User: The target is a nonstructural protein from unclassified Microviridae.

Target sequence: MKHAVFSVRDTCVGSFLLPMFFQNGAAAVRALGDAVNRPDKDNNFHQHPEHYQLYRVGDFDDETGMLESQVPEFLVDCQSLVR

Starting minibinder sequence: MSEEERERNRVIGRVLKKLAGRVHSIYVRRFPGDTRQMDLLYEVLLESIDDKDVELGARILNDMVEVLVKKLQ

Co-folded model of the target and the binder:
Amino acid sequence: MKHAVFSVRDTCVGSFLLPMFFQNGAAAVRALGDAVNRPDKDNNFHQHPEHYQLYRVGDFDDETGMLESQVPEFLVDCQSLVR
Amino acid sequence: MSEEERERNRVIGRVLKKLAGRVHSIYVRRFPGDTRQMDLLYEVLLESIDDKDVELGARILNDMVEVLVKKLQ
């Protein structure tokens, strides 16, 4: 089974955070949306959603153990996930 | 969740998929060399509807429309 691999890009630093593994892209967007809307003062996703971008970066096959990269593909800004 | 609410969500899901298909089709025909974000958004919309999450589906449709609008400018 292949799992979708996503990473958030921090545009202020110009780097990608550690990758996350999800069943699919809908699960990734749902999880990031929850993080963006958590109102903690130290939560940078909530404080500066316009600085963070969600990318699909690959797949992980749990039968072979292969991590398959791709050219990072932009999906959404975290700003669009604010409720 | 009532049966009436479940039926309403099934109808909403069908509407969202139909509209998303049209937005995707317009975009990929006009911009065939630059479809990756739109393809991924469409995939995420279809997954959200399969998961019965019509609220996420609606938000993704809005994102698809915004991508199309921005590209046409």
């Amino acid at each position: 089974m292949k799992h979708a691999v996503f990473s958030v890009r921090d545009t202020c630093v110009g780097s990608f955070l550690l990758p996350m593994f999800f069943q699919n892209g809908a699960a990734a967007v749902r999880a990031l949306g929850d993080a963006v809307n958590r109102p903690d003062k130290d939560n940078n996703f909530h404080q500066h959603p316009e600085h963070y971008q969600l990318y699909r970066v690959g797949d992980f096959d749990d039968e072979t153990g292969m991590l398959e990269s791709q050219v990072p593909e932009f999906l959404v800004d975290c700003q669009s996930l604010v409720r | 969740m009532s049966e009436e609410e479940r039926e309403r969500n099934r109808v909403i899901g069908r509407v969202l998929k139909k509209l998303a298909g049209r937005v995707h089709s317009i975009y990929v025909r006009r911009f065939p060399g630059d479809t990756r974000q739109m393809d991924l958004l469409y995939e995420v919309l279809l997954e959200s509807i399969d998961d019965k999450d019509v609220e996420l589906g609606a938000r993704i449709l809005n994102d698809m429309v915004e991508v199309l609008v921005k590209k046409l400018q």

Expert: All structures and binding outcomes here are computational estimates, and none has been measured.

User: In the binder, Arg36 rests against target Glu73, and Asp63 only grazes target Val76 and Ser80. Would Arg36Lys+Asp63Ile make a stronger or a weaker candidate?

Expert: Stronger, by prediction, so it becomes the parent. Lys36 keeps the Glu73 contact, while Ile63, in helix 3, settles against Val76 and Ser80. Binder Asp51 also gains a hydrogen bond to target Asn24. A nonpolar side chain probably suits the valine better than a carboxylate, though neither substitution is tested alone.

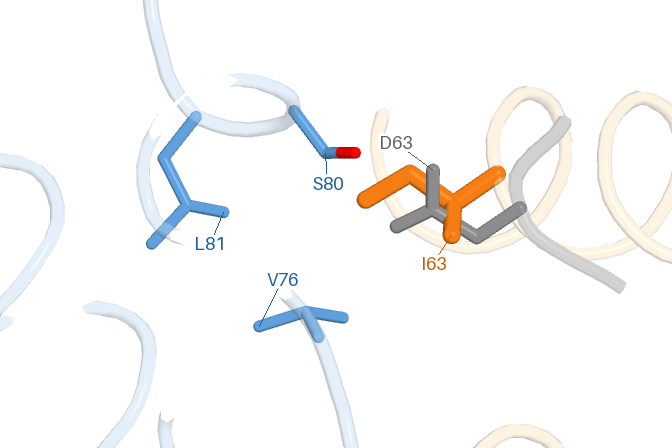
Asp63Ile beside target Val76, Ser80 and Leu81, with the old side chain gray, the new one orange and target residues blue. Dashes in these pictures mark polar contacts in a single prediction; the text counts only contacts that most of the models share.

User: Binder Glu3 and Tyr27, in helix 1, have no lasting contact with the target. Would Glu3Pro+Tyr27Lys be an affinity-maturing change?

Expert: No, predicted affinity stays about flat, and the parent stays. Neither new residue engages the target either, which likely explains it.

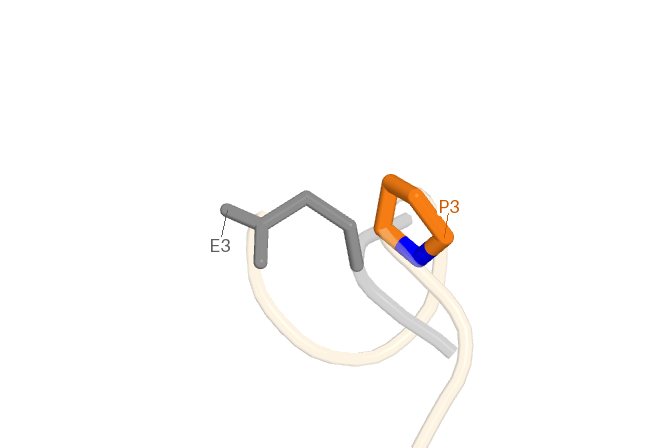
Glu3Pro, with no target residue near enough to draw.

User: Binder Gln37, in helix 2, touches target Phe74 and Leu75 and hydrogen-bonds to the latter's backbone. Would dropping Gln37Arg from the panel mean missing a better binder?

Expert: No, it is predicted to bind about the same, so the parent stands. Arg37 keeps the Phe74 contact and the Leu75 bond, adding a backbone hydrogen bond with target Glu73. Its long, polar side chain apparently does glutamine's job.

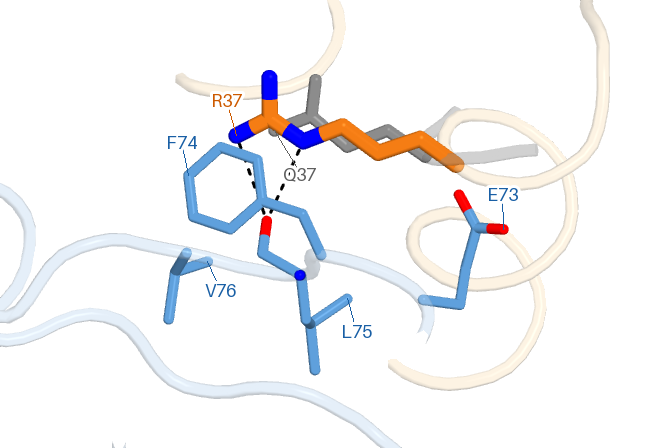
Gln37Arg beside target Glu73, Phe74, Leu75 and Val76.

User: Binder Leu40, in helix 2, nestles against target Arg56, Glu73 and Leu75. How would Leu40Trp change engagement?

Expert: It greatly weakens predicted engagement. Trp40 lies against target Phe6, Val29 and Leu75. Binder Leu41 and Val44 lose Leu75, and binder Glu43 loses its salt bridge to Arg56. The bulky ring seems to displace its neighbors.

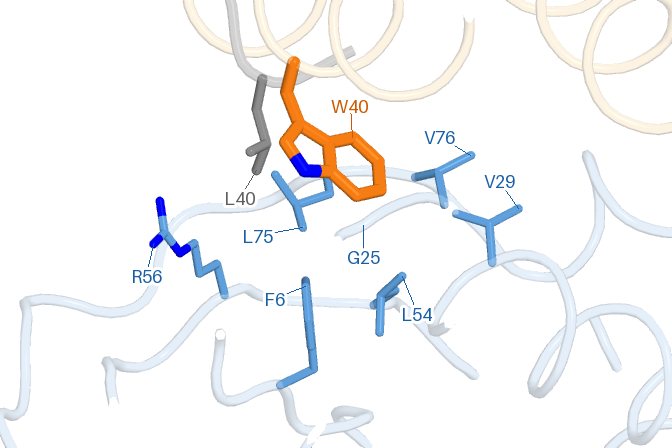
Leu40Trp among target residues including Phe6, Val29, Arg56 and Leu75.

User: Leu40Ala+Ser48Asn replaces that same leucine and binder Ser48, which just brushes target Ala26. Claim: this candidate beats the parent. Agree or disagree?

Expert: Disagree; predicted binding is far worse. No reliable bound arrangement emerges, so the new contacts are unknown. Alanine may leave a gap where leucine sits, but Asn48 could also contribute.

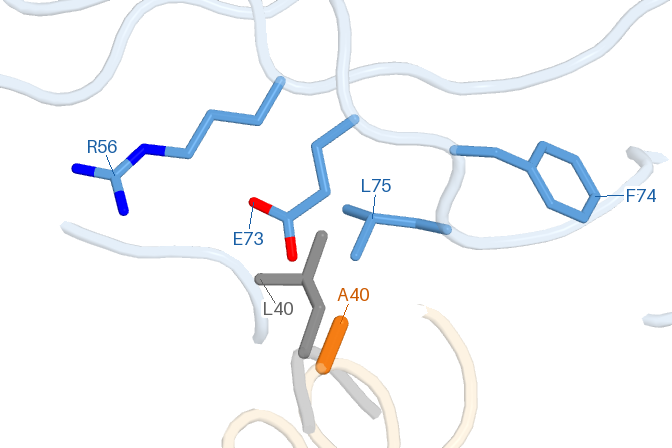
Leu40Ala beside target Arg56, Glu73, Phe74 and Leu75.

User: Binder Val44, a turn beyond Leu40, sits against target Gly25, Ala26 and Leu75. Weaker or stronger: the binder with Leu40Trp+Val44Gln?

Expert: Much weaker, as modelled. Gln44 hydrogen-bonds to the Gly25 and Ala26 backbone, while binder Glu47 loses its bond to Gly25. Trp40 meets target Gly25, Val29 and Leu75, and binder Glu43 again loses its salt bridge. Tryptophan alone already does badly, so glutamine's effect is unclear.

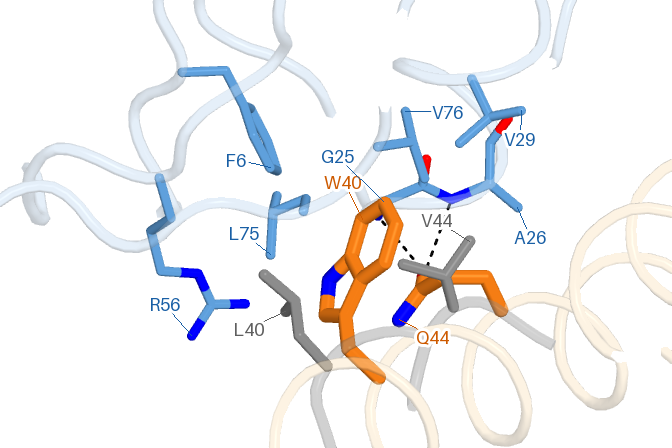
Leu40Trp+Val44Gln among target residues including Gly25, Ala26, Val29 and Leu75.

User: Binder Leu41 leans on target Leu75, and binder Glu43 pairs with target Arg56. Would Leu41His+Glu43Asp be a stronger or a weaker candidate?

Expert: Far weaker, the prediction suggests. His41 touches Leu75 and hydrogen-bonds to its backbone, while binder Gln37 loses its hold there. Asp43 makes no stable contact, probably being too short to reach Arg56. Either change could be responsible.

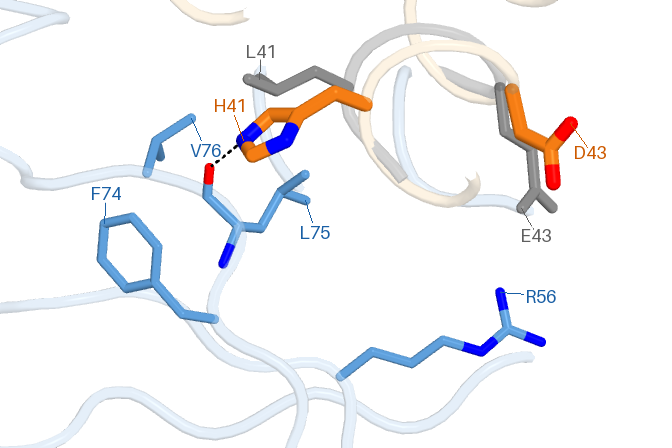
Leu41His+Glu43Asp beside target Arg56, Phe74, Leu75 and Val76.

User: Binder Gln37 bonds to the backbone of target Leu75, and binder Asp51 links to target Asn24 and Arg30. Would Gln37Phe+Asp51Thr mature affinity?

Expert: No, it sharply erodes predicted affinity, and the binder cannot be placed with confidence. Phenylalanine's side chain cannot replace glutamine's hydrogen bond, and threonine lacks the charge to pair with Arg30, so two polar anchors may be lost together.

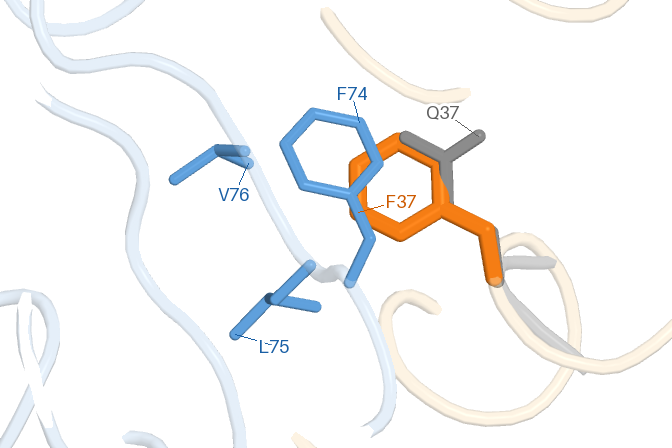
Gln37Phe laid onto the parent's pose, beside target Phe74, Leu75 and Val76.

User: Binder Ser48, in helix 2, hardly reaches target Ala26. Would dropping Ser48Ala from the panel mean missing a better binder?

Expert: Yes, keep it; it is predicted to bind better and becomes the parent. Ala48 also only skims Ala26, so contacts don't explain the gain. Alanine's preference for helices may steady this part of the binder.

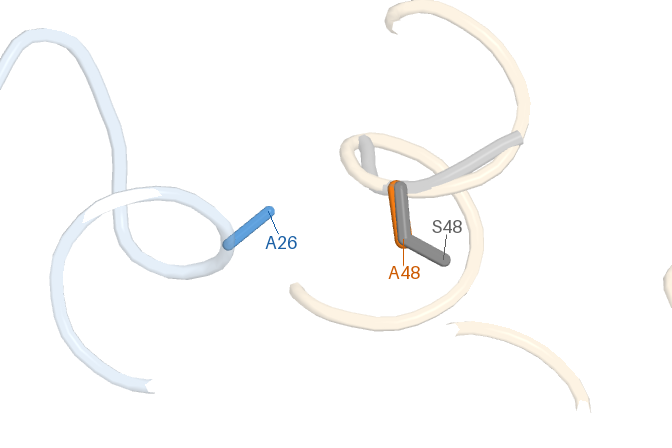
Ser48Ala beside target Ala26.

User: Binder Leu41 still lies against target Leu75. How would Leu41Gln change engagement?

Expert: It weakens modelled engagement. Gln41 touches Leu75 and hydrogen-bonds to its backbone, but binder Gln37 loses its contacts there, and binder Glu43 loses its salt bridge. As with histidine, a polar residue here may compete with Gln37 for the target's backbone.

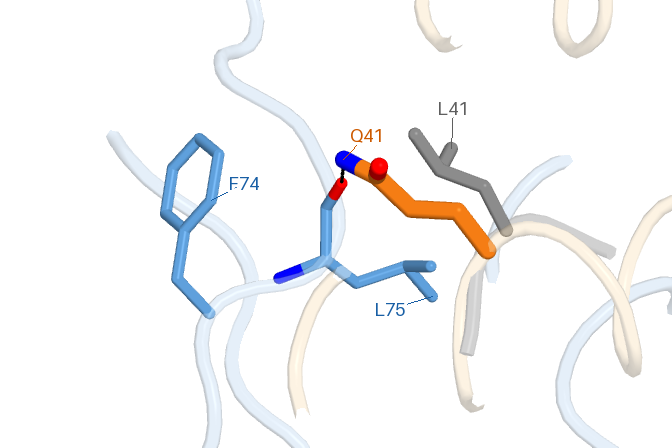
Leu41Gln beside target Phe74 and Leu75.

User: Binder Val44 touches target Gly25, Ala26 and Leu75, while binder Asp51 holds target Asn24 and Arg30. Claim: Val44Tyr+Asp51Tyr beats the parent. Agree or disagree?

Expert: Disagree; it is expected to bind far worse. Tyr44 contacts target Phe6, Gly25 and Leu75 and hydrogen-bonds to target Arg56, which loses binder Glu43. Tyr51 keeps Asn24 but not Arg30. Crowding and the lost salt bridges are plausible causes, though the two substitutions cannot be separated.

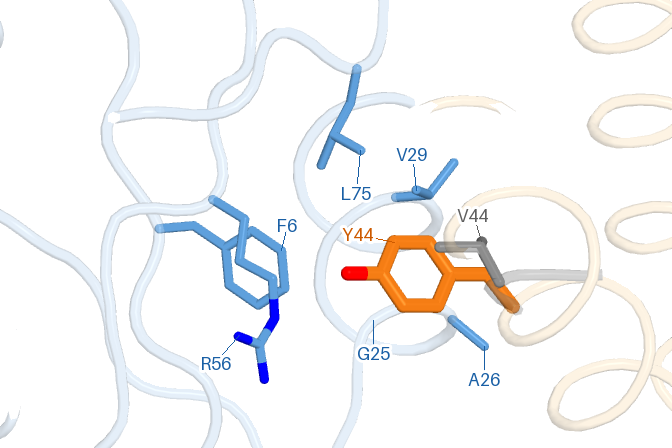
Val44Tyr among target residues including Phe6, Gly25, Arg56 and Leu75.

User: Binder Leu41 contacts target Leu75, and binder Ala48 grazes target Ala26. Weaker or stronger: the binder with Leu41Ile+Ala48Glu?

Expert: Much weaker, by prediction, with no dependable bound structure to inspect. Isoleucine's branching near the backbone may fit poorly, or glutamate may be too large or charged beside Ala26.

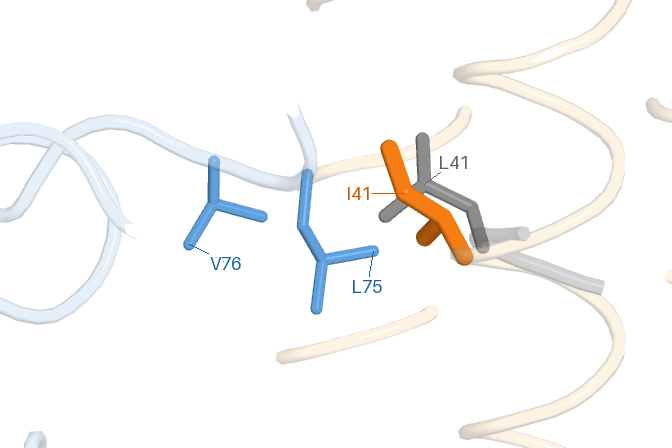
Leu41Ile beside target Leu75 and Val76.

User: Binder Leu40 spans target Arg56, Glu73 and Leu75. Would Leu40Ile be a stronger or a weaker candidate?

Expert: Weaker, as computed. Ile40 keeps Glu73 and Leu75 but misses Arg56. Binder Val44 also loses Leu75, and binder Asp51 loses target Asn24. Since the two side chains are equal in size, shape appears to matter here.

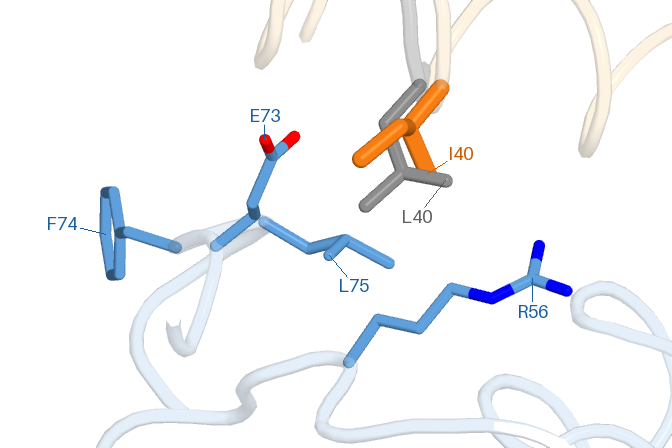
Leu40Ile beside target Arg56, Glu73, Phe74 and Leu75.

User: Binder Glu47 touches target Asn24 and hydrogen-bonds to the backbone of target Gly25 and Ala26. Binder Arg59 bonds to the backbone of target Leu81, near the like-charged target Arg83. Would Glu47Asn+Arg59Lys mature affinity?

Expert: No, it erodes predicted affinity. Asn47 touches Asn24 and Ala26 but keeps only the Gly25 bond, and Lys59 bonds to the backbone of target Ser80. Glutamate's reach and negative charge probably suit the start of the target's helix better, although lysine may share the blame.

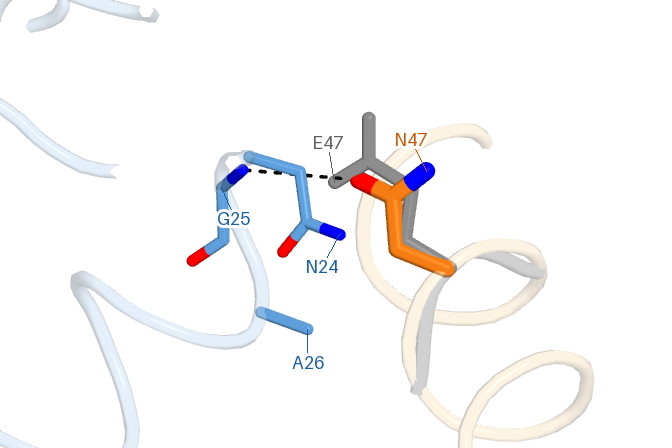
Glu47Asn beside target Asn24, Gly25 and Ala26.

User: Binder Leu40 and Leu41 both rest on target Leu75. Would dropping Leu40Tyr+Leu41Tyr from the panel mean missing a better binder?

Expert: No, drop it; predicted binding declines steeply. The complex is too uncertain to assign contacts. Two aromatic rings may overfill the space around Leu75.

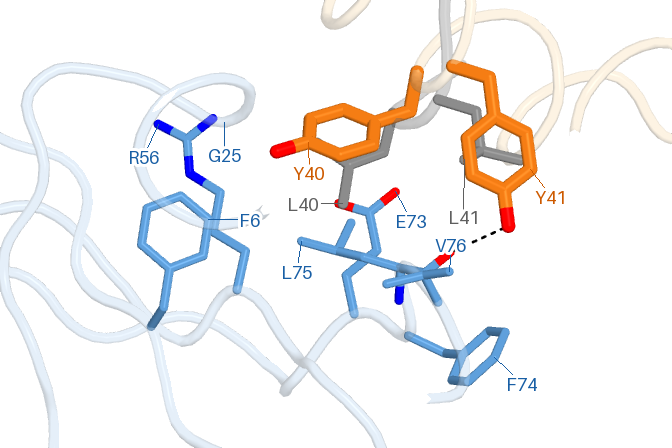
Leu40Tyr+Leu41Tyr among target residues including Arg56, Glu73, Phe74 and Leu75.

User: Binder Leu41 has target Leu75 as its only partner. How would Leu41Met change engagement?

Expert: It leaves predicted engagement essentially unchanged, so the parent keeps leucine. Met41 preserves the Leu75 contact, suggesting that a flexible, nonpolar side chain of similar size is enough.

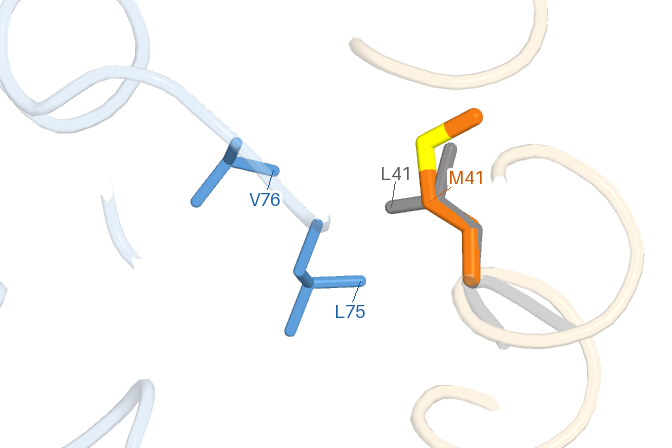
Leu41Met beside target Leu75 and Val76.

User: Binder Leu56, in helix 3, lies against target Ala26 and Arg30. Claim: Leu56Tyr beats the parent. Agree or disagree?

Expert: Disagree; computed binding is far worse, and no trustworthy placement emerges. Tyrosine may be too bulky against the target's helix, or may disturb the binder's own packing.

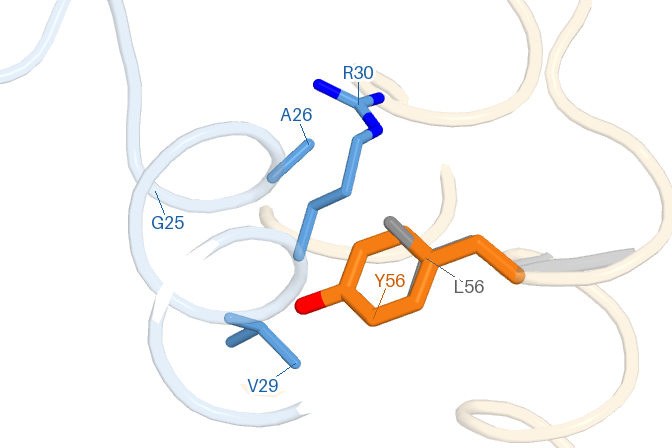
Leu56Tyr laid onto the parent's pose, beside target Gly25, Ala26, Val29 and Arg30.

User: Which design is best overall, and what does this target want?

Expert: The best carries Arg36Lys+Ser48Ala+Asp63Ile. It is predicted to bind far better than the start, with a confidently modelled interface.

Final sequence: MSEEERERNRVIGRVLKKLAGRVHSIYVRRFPGDTKQMDLLYEVLLEAIDDKDVELGARILNIMVEVLVKKLQ

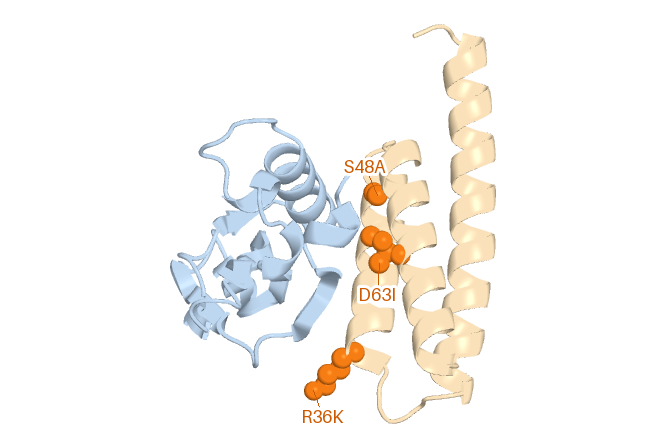
The final complex, with the target pale blue, the binder pale orange and side chains that differ from the start as orange spheres.

The predictions favor a nonpolar center of moderate size, with binder Leu40, Leu41 and Val44 gathered around target Leu75. Position 40 prefers leucine even to isoleucine, while 41 also accepts methionine. Nearby, they favor binder Ala48 over serine, and binder Leu56 against the target's helix. Binder Ile63 adds packing against target Val76 and Ser80, though its benefit is seen only together with Lys36.

Around that center, the favored designs keep their polar anchors: glutamine or arginine at binder position 37 for the backbone of target Leu75, binder Glu43 for target Arg56, binder Glu47 for the backbone of target Gly25 and Ala26, and binder Asp51 and Asp53 for target Arg30. Support for these acidic residues comes from contacts and paired substitutions, with Asp53 untested.

The predictions argue against tryptophan at binder position 40, glutamine at 41 and tyrosine at 56. Paired substitutions also suggest caution with other aromatic or polar residues in the center, and with shortening the glutamates. New contacts appear to be worth little when they displace the existing ones.